Substitutions in an antibody Fv modelled against a phage XRE family regulator

A helical tryptophan, flanked by acidic and basic side chains, marks the binding site on the target, an XRE family transcriptional regulator from unclassified Caudoviricetes. All structures and binding outcomes here are computer predictions, not measurements.

Target sequence: MTKKHNIKIELEEMMWKRRIKSVNQLSKMTGLARTTITRILKGEAEQISFETLEKLCDVLQCDVADLIVRRKDEVS

Starting Fv: VH: EVQLLESGGGLVQPGGSLRLSCAASGFNIDEKIMSWVRQAPGKGLEWVSAISAYKGETYYADSVKGRFTISRDNSKNTLYLQMNSLRAEDTAVYYCAKVTLESIYWGQGTLVTVSS VL: DIQMTQSPSSLSASVGDRVTITCRASQSITTFLNWYQQKPGKAPKLLIYAASSLQSGVPSRFSGSGSGTDFTLTISSLQPEDFATYYCQQNFDPYKLTFGQGTKVEIK

The two are predicted to dock like this:
């Protein structure tokens, strides 16, 4: 049973900001497998290697803090 | 299969309040940008509000800023739009939308009528 | 904000006609442009995404072209079921989505 975590990877919005339109495009740019990227986009990834983080940050031209976020509870 | 079901629409007087709900299935609502889009009778589509994915940053059209509040409850997988100080020009069908790089997935809409 | 201007506002055509609808953005949106079809009482239906990519299940008579500021939706041979209103929509801004005013297509 996988525990739901409040630490998530904000990949799709970072791709959007860098005008990367697809998993295939990001896969080619980073060398990461499409399945790895898809799992991150679906919120299914529970671990990420420093190597994967570095590849993503290099291609997305961002810091780790832009990718790894704490989910916010809504104030209503 | 992605499904979005809006509810909470109805008739309300000017100055009144109403809360719309959008129950989502097939995905977690904090994984994607979620939006409210409205369409006044016989008119085109107008973006109203959005909430970013995990960060939960909120955005509003100038016409609703200060009166409407977008929020979500991740445990219920539900998006909300709290509408206060309602005006006649807020009369519209309100659609909940899941926004991705490739497309927008739409709910069926819920009608809000603001009339004396 | 990015404004989308759609033309014409309405048109009438016969079954079998080639129909062209245009959309202009107030700034370059590269290919971040979608086309929707909406029938009365229904939510919009996606036809074209990324300016030119045909959505699954959409007939091949629909096509999209353009990039930057000028975009075109083409229906190569209009069918009776294509009576609807068509909207362009930019997603270059991921939060503040904007729509064209719509084009009502009527069958003669």
């Amino acid at each position: 049973m996988t525990k739901k975590h409040n630490i998530k990877i904000e990949l799709e919005e970072m791709m959007w900001k860098r005008r990367i339109k697809s998993v295939n495009q990001l896969s080619k740019m980073t060398g990461l497998a499409r399945t790895t990227i898809t799992r991150i986009l679906k919120g299914e990834a529970e671990q990420i290697s420093f190597e994967t983080l570095e590849k993503l940050c290099d291609v997305l031209q961002c810091d780790v803090a832009d990718l790894i976020v704490r989910r916010k509870d809504e104030v209503s | 299969e992605v499904q979005l079901l809006e509810s909470g629409g109805g008739l309300v007087q000017p100055g009144g309040s109403l809360r719309l709900s959008c129950a989502a299935s097939g995905f977690n609502i904090d994984e994607k940008i979620m939006s409210w889009v409205r369409q006044a009778p016989g008119k085109g589509l107008e973006w109203v509000s959005a909430i970013s994915a995990y960060k939960g940053e909120t955005y509003y059209a100038d016409s609703v800023k200060g009166r409407f509040t977008i929020s979500r409850d991740n445990s219920k997988n539900t998006l909300y739009l709290q509408m206060n100080s309602l005006r006649a020009e807020d009369t519209a069908v309100y659609y909940c939308a899941k926004v991705t790089l490739e497309s927008i997935y739409w709910g069926q809409g819920t009608l809000v009528t603001v009339s004396s | 904000d990015i404004q989308m201007t759609q033309s014409p506002s309405s048109l009438s055509a016969s079954v079998g006609d080639r129909v062209t609808i245009t959309c202009r953005a107030s700034q370059s949106i590269t290919t971040f442009l979608n086309w929707y079809q909406q029938k009365p009482g229904k939510a919009p239906k996606l036809l074209i995404y990324a300016a030119s990519s045909l959505q699954s299940g959409v007939p091949s008579r629909f096509s999209g072209s353009g990039s930057g500021t000028d975009f075109t939706l083409t229906i190569s041979s209009l069918q009776p079921e294509d009576f609807a209103t068509y909207y362009c929509q930019q997603n270059f801004d991921p939060y503040k989505l904007t729509f064209g005013q719509g084009t009502k297509v009527e069958i003669k």

Binder residues carry HC (heavy chain) or LC (light chain), and all others belong to the target; numbering is sequential along each chain. Initially, Trp16 is surrounded by HC Ile33, Val99 and Leu101 and by LC Phe32, Asn91 and Pro94. Each mutant is built from and compared with the incumbent, the best design so far.

Changing LC threonine 31 to glycine and LC phenylalanine 92 to tryptophan is predicted to be neutral. Glycine gives up a hydrogen bond to Lys21, while tryptophan keeps the packing and backbone hydrogen bond with Arg19. The starting design remains the incumbent.

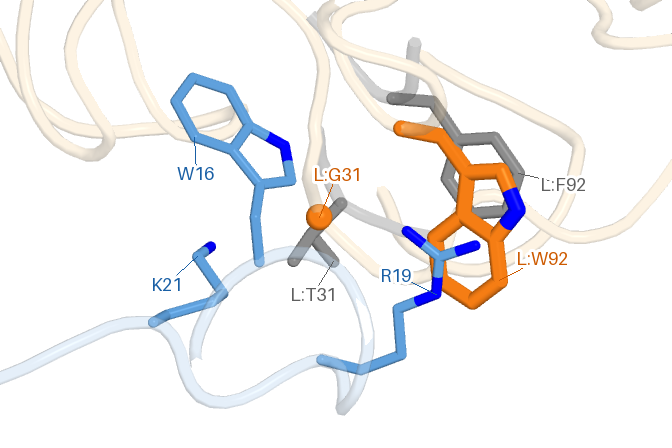
LC threonine 31 to glycine and phenylalanine 92 to tryptophan near Trp16, Arg19 and Lys21, with old side chains gray, new ones orange and target residues blue. In every panel, a dashed line is a polar contact in that particular model; a bond that most other predictions lack is treated as absent in the text.

With HC glutamate 31 to leucine and LC phenylalanine 32 to tryptophan, computed binding goes up. The glutamate only grazes the target, whereas leucine lies against Lys8. LC Trp32 retains Trp16, Arg19 and Lys21, and its larger ring may cover them better. Nearby, HC Lys55 gains a salt bridge to Glu10. Neither substitution can be credited alone, and both carry forward.

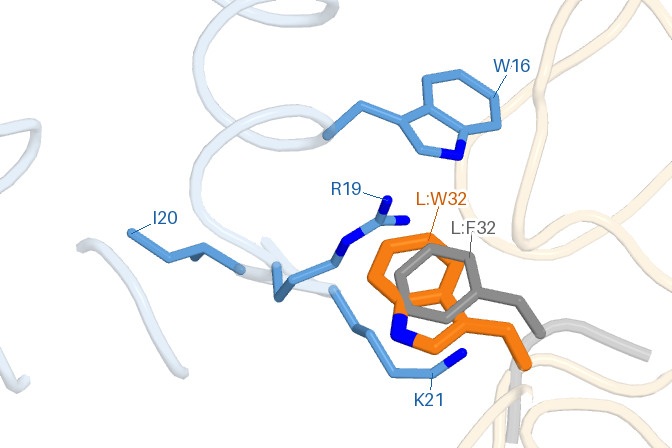
LC phenylalanine 32 to tryptophan, beside Trp16, Arg19, Ile20 and Lys21.

The mutant combining HC isoleucine 33 to tryptophan and LC tryptophan 32 to glutamate scores far below the incumbent, with no reliable binding geometry. Both original residues touch Trp16. Extra bulk may crowd it on one side, while on the other a carboxylate, despite the neighboring positive charges, probably cannot replace an aromatic face.

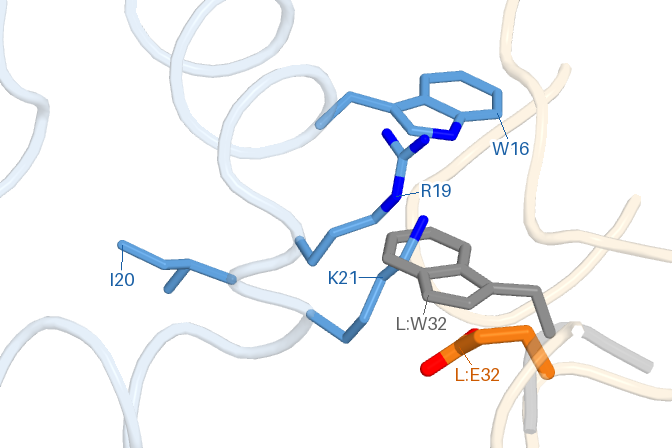
LC tryptophan 32 to glutamate, with Trp16, Arg19, Ile20 and Lys21.

HC threonine 58 to tryptophan, paired with HC valine 99 to glycine, is predicted to weaken binding. Position 58 makes no lasting contact with either side chain. Glycine removes the valine's packing against Trp16, the likelier cause, although HC Tyr54 also loses Lys8 and Arg71.

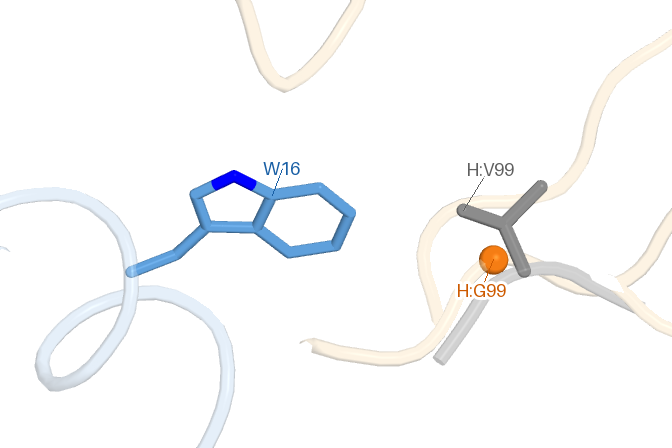
HC valine 99 to glycine, next to Trp16.

HC isoleucine 33 to histidine with HC alanine 53 to arginine is strongly disfavored by the calculation, and the complex cannot be placed with confidence. Histidine puts a polar ring where isoleucine meets Glu13 and Trp16. Arginine may be too large for a position whose backbone comes close enough to hydrogen bond with Glu13.

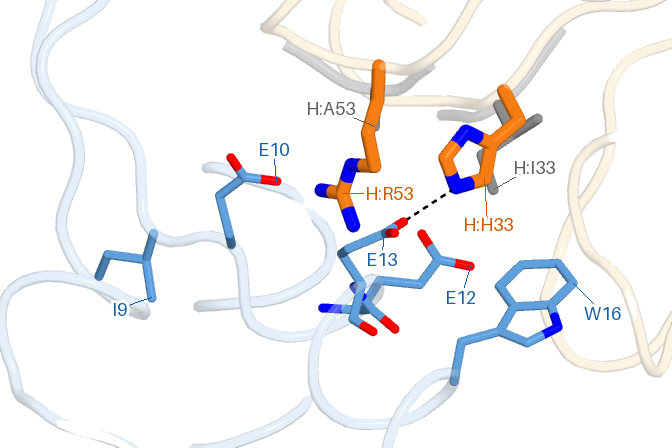
HC alanine 53 to arginine and isoleucine 33 to histidine, near Glu10, Glu12, Glu13 and Trp16.

Computed binding goes down sharply for HC tyrosine 54 to glutamine plus HC leucine 101 to histidine, which yields no dependable model. In the incumbent, the tyrosine rests on Lys8, Val69 and Arg71, and the leucine on Glu12, Met15, Trp16 and Lys21. More polar replacements plausibly suit these packing roles poorly.

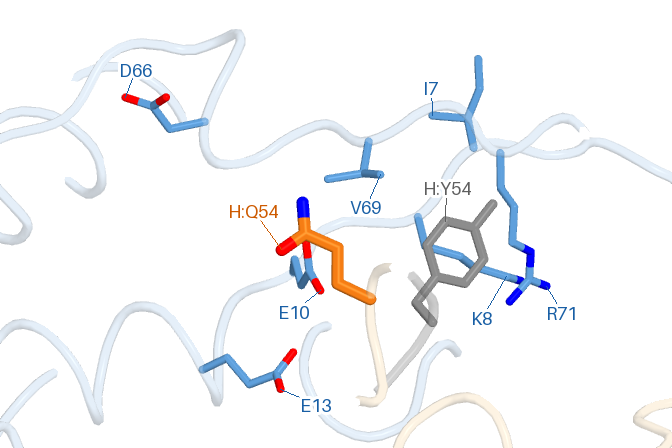
HC tyrosine 54 to glutamine, overlaid on the incumbent's pose near Lys8, Glu10, Val69 and Arg71.

Substituting LC phenylalanine 92 to glycine and LC proline 94 to alanine is predicted to be highly deleterious, leaving the binding mode uncertain. The substitutions remove the rings that contact Arg19 and Trp16, respectively, and both may also loosen CDR-L3.

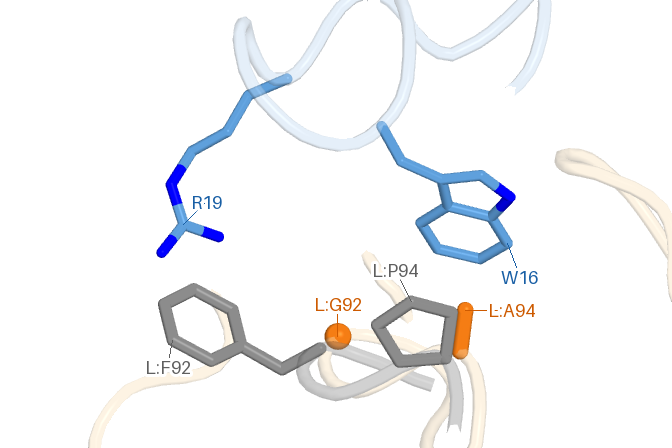
LC phenylalanine 92 to glycine and proline 94 to alanine, with Trp16 and Arg19.

HC lysine 55 to arginine together with LC tryptophan 32 to tyrosine scores about level with the incumbent. Arginine keeps the Glu10 salt bridge and adds hydrogen bonds to the backbone of Ala65 and Asp66. Tyrosine touches the same residues as tryptophan, but HC Ile33 and LC Asn91 lose interactions with Trp16. Gains and losses may cancel, and neither substitution is retained.

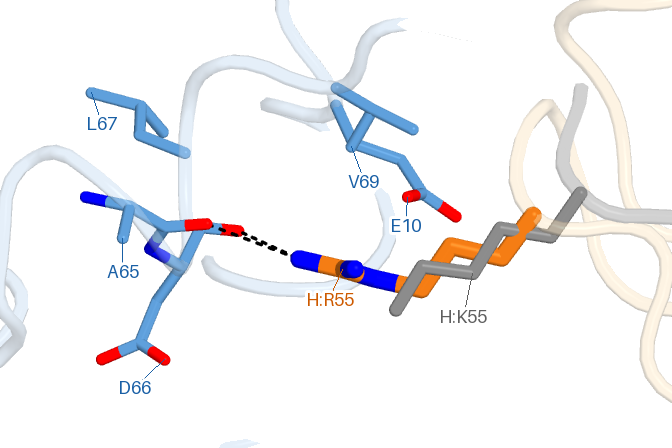
HC lysine 55 to arginine, with Glu10, Ala65, Asp66 and Val69.

The calculation disfavors HC glutamate 102 to serine combined with LC phenylalanine 92 to leucine. The glutamate's marginal contact with Lys21 and Ser22 disappears. Leucine still lies against Arg19, but the backbone hydrogen bond is gone, suggesting that an aromatic ring positions this loop better.

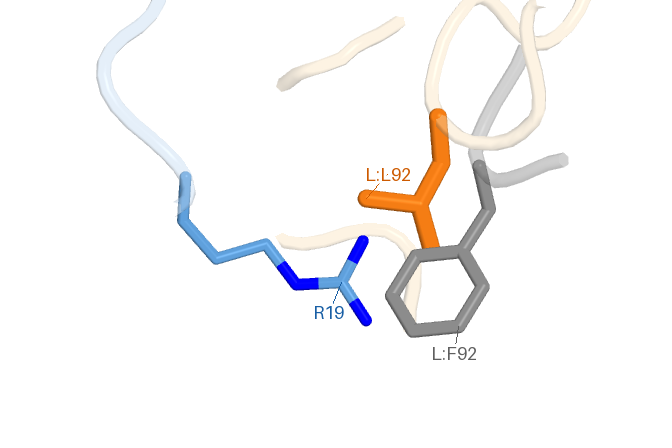
LC phenylalanine 92 to leucine, beside Arg19.

HC lysine 32 to aspartate and HC lysine 55 to proline are together predicted to weaken binding greatly, and no credible complex emerges. The lysines form salt bridges with Glu12 and Glu10, respectively. Aspartate would face a like charge, while proline cannot pair with a carboxylate and may distort CDR-H2.

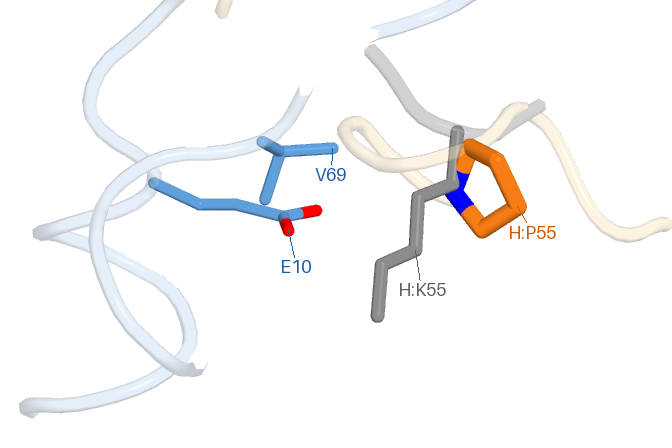
HC lysine 55 to proline, superimposed on the incumbent's pose with Glu10 and Val69.

Computed binding is essentially unchanged by HC leucine 31 to alanine with HC tyrosine 54 to isoleucine. Alanine no longer reaches Lys8, and the bridge from HC Lys55 to Glu10 is lost. Isoleucine lacks the tyrosine's hydrogen bonds but covers Lys8, Glu10 and Val69, so an aromatic ring appears dispensable here. The incumbent stands.

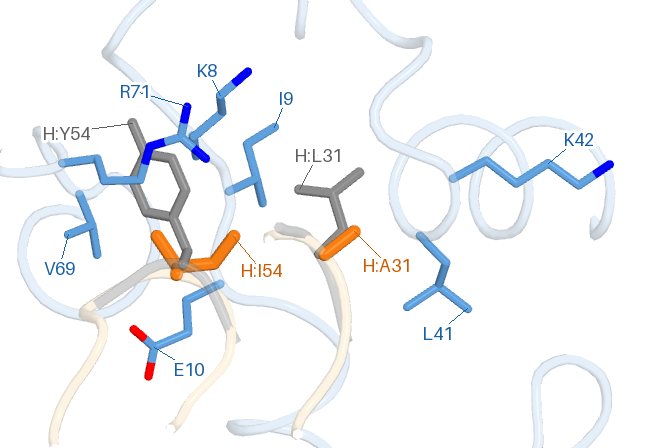
HC tyrosine 54 to isoleucine and leucine 31 to alanine, near Lys8, Glu10, Lys42 and Val69.

The mutant carrying HC lysine 32 to histidine and HC tyrosine 54 to leucine scores above the incumbent and replaces it. Histidine engages Glu12 by a hydrogen bond instead of a salt bridge. Leucine drops the tyrosine's bonds to Asn6, Ile7 and Arg71, but keeps its packing partners and adds Glu10, which its backbone also bonds to. A closer fit of CDR-H2 is plausible, though the contributions are not separated.

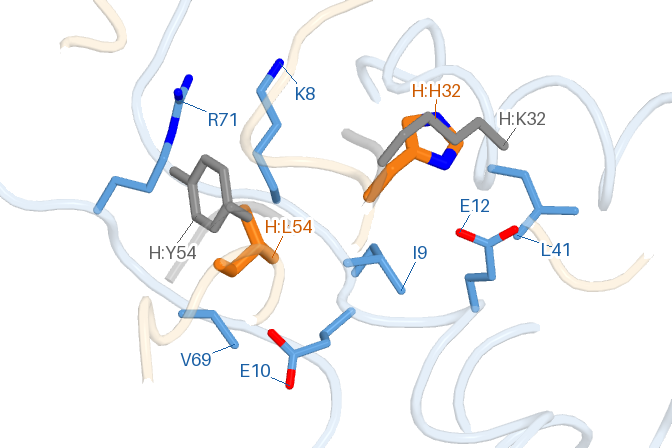
HC tyrosine 54 to leucine and lysine 32 to histidine, with Lys8, Glu10, Glu12, Val69 and Arg71.

HC serine 52 to leucine with HC leucine 54 to threonine is predicted to be strongly deleterious. Position 52 still only skims Glu13, and the shorter threonine no longer packs against Lys8 or Arg71. HC Leu101 and LC Tyr95 also lose their hydrogen bonds to Glu12 and Glu13, suggesting a wider disturbance.

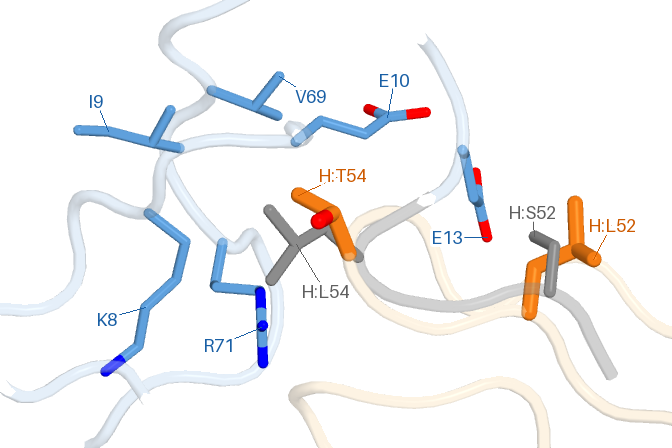
HC leucine 54 to threonine and serine 52 to leucine, near Lys8, Glu10, Glu13 and Val69.

Pairing HC isoleucine 33 to asparagine with HC serine 52 to leucine makes computed binding go down steeply, with no trustworthy placement. Asparagine withdraws nonpolar surface from Glu13 and Trp16. Leucine may be hard to accommodate beside Glu13, so either substitution could be responsible.

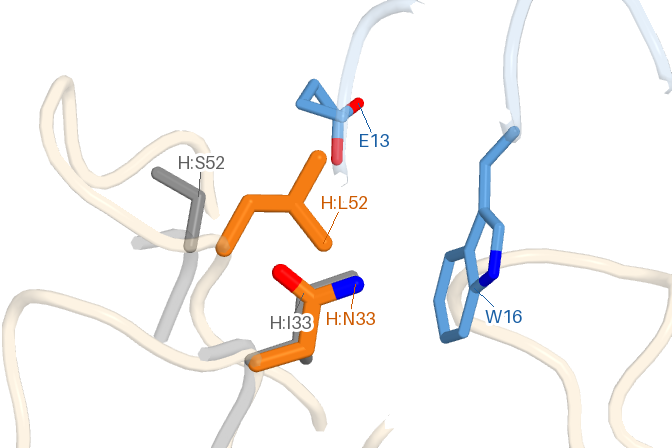
HC isoleucine 33 to asparagine and serine 52 to leucine, beside Glu13 and Trp16.

HC aspartate 30 to threonine plus LC phenylalanine 92 to glycine scores well below the incumbent, a large drop. Threonine forfeits the salt bridge to Arg71, which now lies near the like charge of HC Arg72. Glycine loses both packing and hydrogen bonding with Arg19, so opposite edges of the interface are affected together.

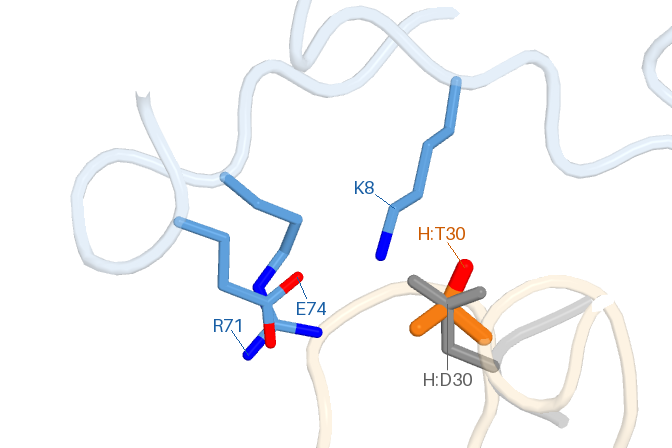
HC aspartate 30 to threonine, with Lys8, Arg71 and Glu74.

HC lysine 55 to arginine with LC phenylalanine 92 to tryptophan is predicted to strengthen binding, and both substitutions enter the incumbent. In this background the lysine only packs against Glu10. Arginine forms a salt bridge there, contacts Val69 and hydrogen bonds to the backbone of Ala65 and Asp66, while tryptophan preserves the Arg19 interactions. Each appeared earlier in a neutral pair, so their value may depend on the accompanying residues.

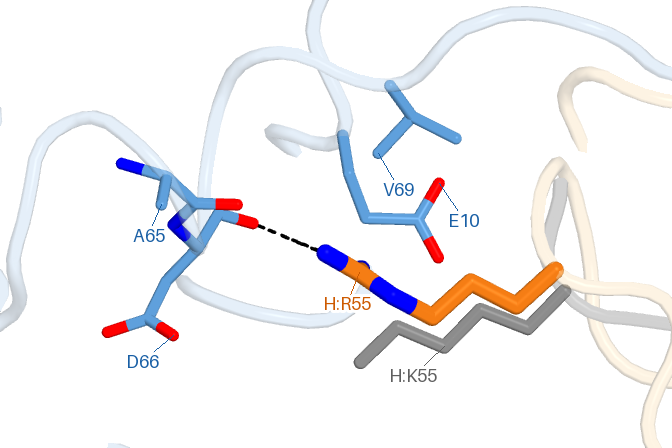
HC lysine 55 to arginine, among Glu10, Ala65, Asp66 and Val69.

The calculation heavily disfavors HC histidine 32 to tyrosine with HC serine 52 to histidine. Tyrosine touches Glu12 without hydrogen bonding to it. HC His52 gains bonds to Glu10 and Glu13, but the backbone bonds from HC Leu54 and Ala53 to those residues vanish. The larger side chain may hold the loop off the target.

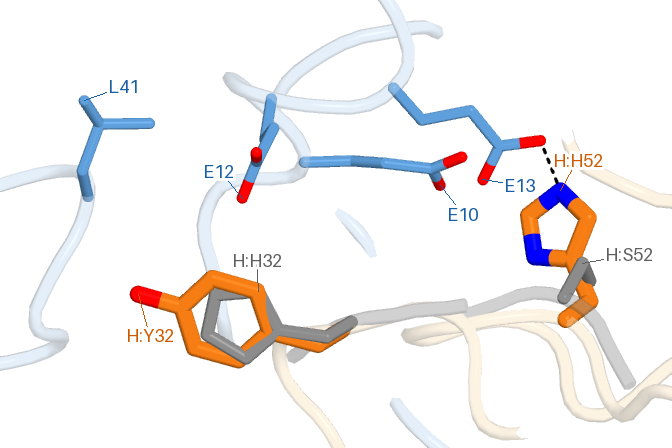
HC histidine 32 to tyrosine and serine 52 to histidine, near Glu10, Glu12 and Glu13.

For HC leucine 31 to phenylalanine and LC tyrosine 95 to asparagine, computed binding goes down by a wide margin. Phenylalanine keeps Lys8 and exchanges Lys42 for Gly43. Asparagine appears too short to reproduce the tyrosine's packing and hydrogen bond with Glu13, which is the more evident loss.

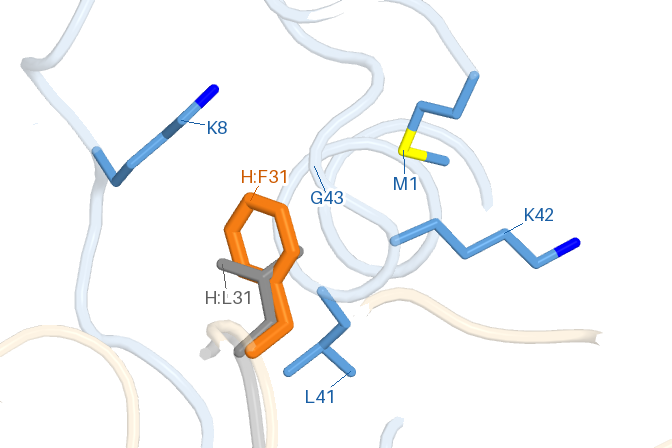
HC leucine 31 to phenylalanine, with Lys8, Leu41, Lys42 and Gly43.

The best design overall therefore carries HC Leu31, His32, Leu54 and Arg55 with LC Trp32 and Trp92. Its computed binding is far above that of the starting Fv, although the modelled interface is only moderately confident.

Final Fv: VH: EVQLLESGGGLVQPGGSLRLSCAASGFNIDLHIMSWVRQAPGKGLEWVSAISALRGETYYADSVKGRFTISRDNSKNTLYLQMNSLRAEDTAVYYCAKVTLESIYWGQGTLVTVSS VL: DIQMTQSPSSLSASVGDRVTITCRASQSITTWLNWYQQKPGKAPKLLIYAASSLQSGVPSRFSGSGSGTDFTLTISSLQPEDFATYYCQQNWDPYKLTFGQGTKVEIK

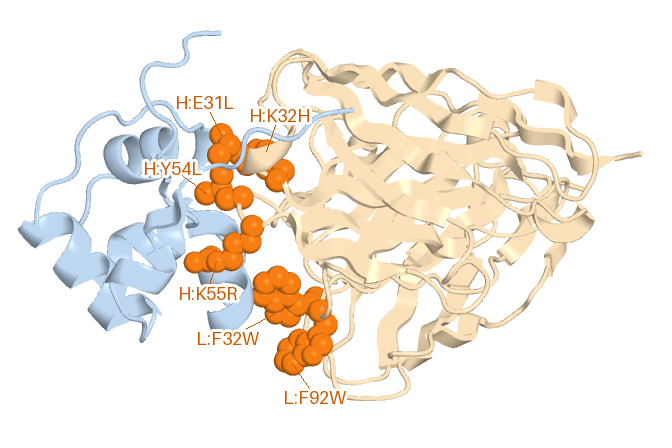
The final complex, with the target pale blue, the binder pale orange and side chains that differ from the start as orange spheres.

Because every substitution was tested in a pair, preferences at single positions are inferences. The predictions favor a nonpolar enclosure for Trp16, formed by HC Ile33, Val99 and Leu101 and LC Pro94, with aromatic residues at LC 32 and 92 against Arg19. They favor leucines at HC 31 and 54, lying against Lys8 and, for the latter, Val69. The acidic patch suits hydrogen bond donors: HC Arg55 for Glu10, HC His32 for Glu12 and LC Tyr95 for Glu13, while HC Asp30 complements Arg71. The predictions disfavor enlarging HC 52 or 53, replacing HC Ile33 with polar or bulky residues, placing small or polar residues at HC 54 or 99, putting acids at HC 32 or LC 32, and removing the rings at LC 92 or 95.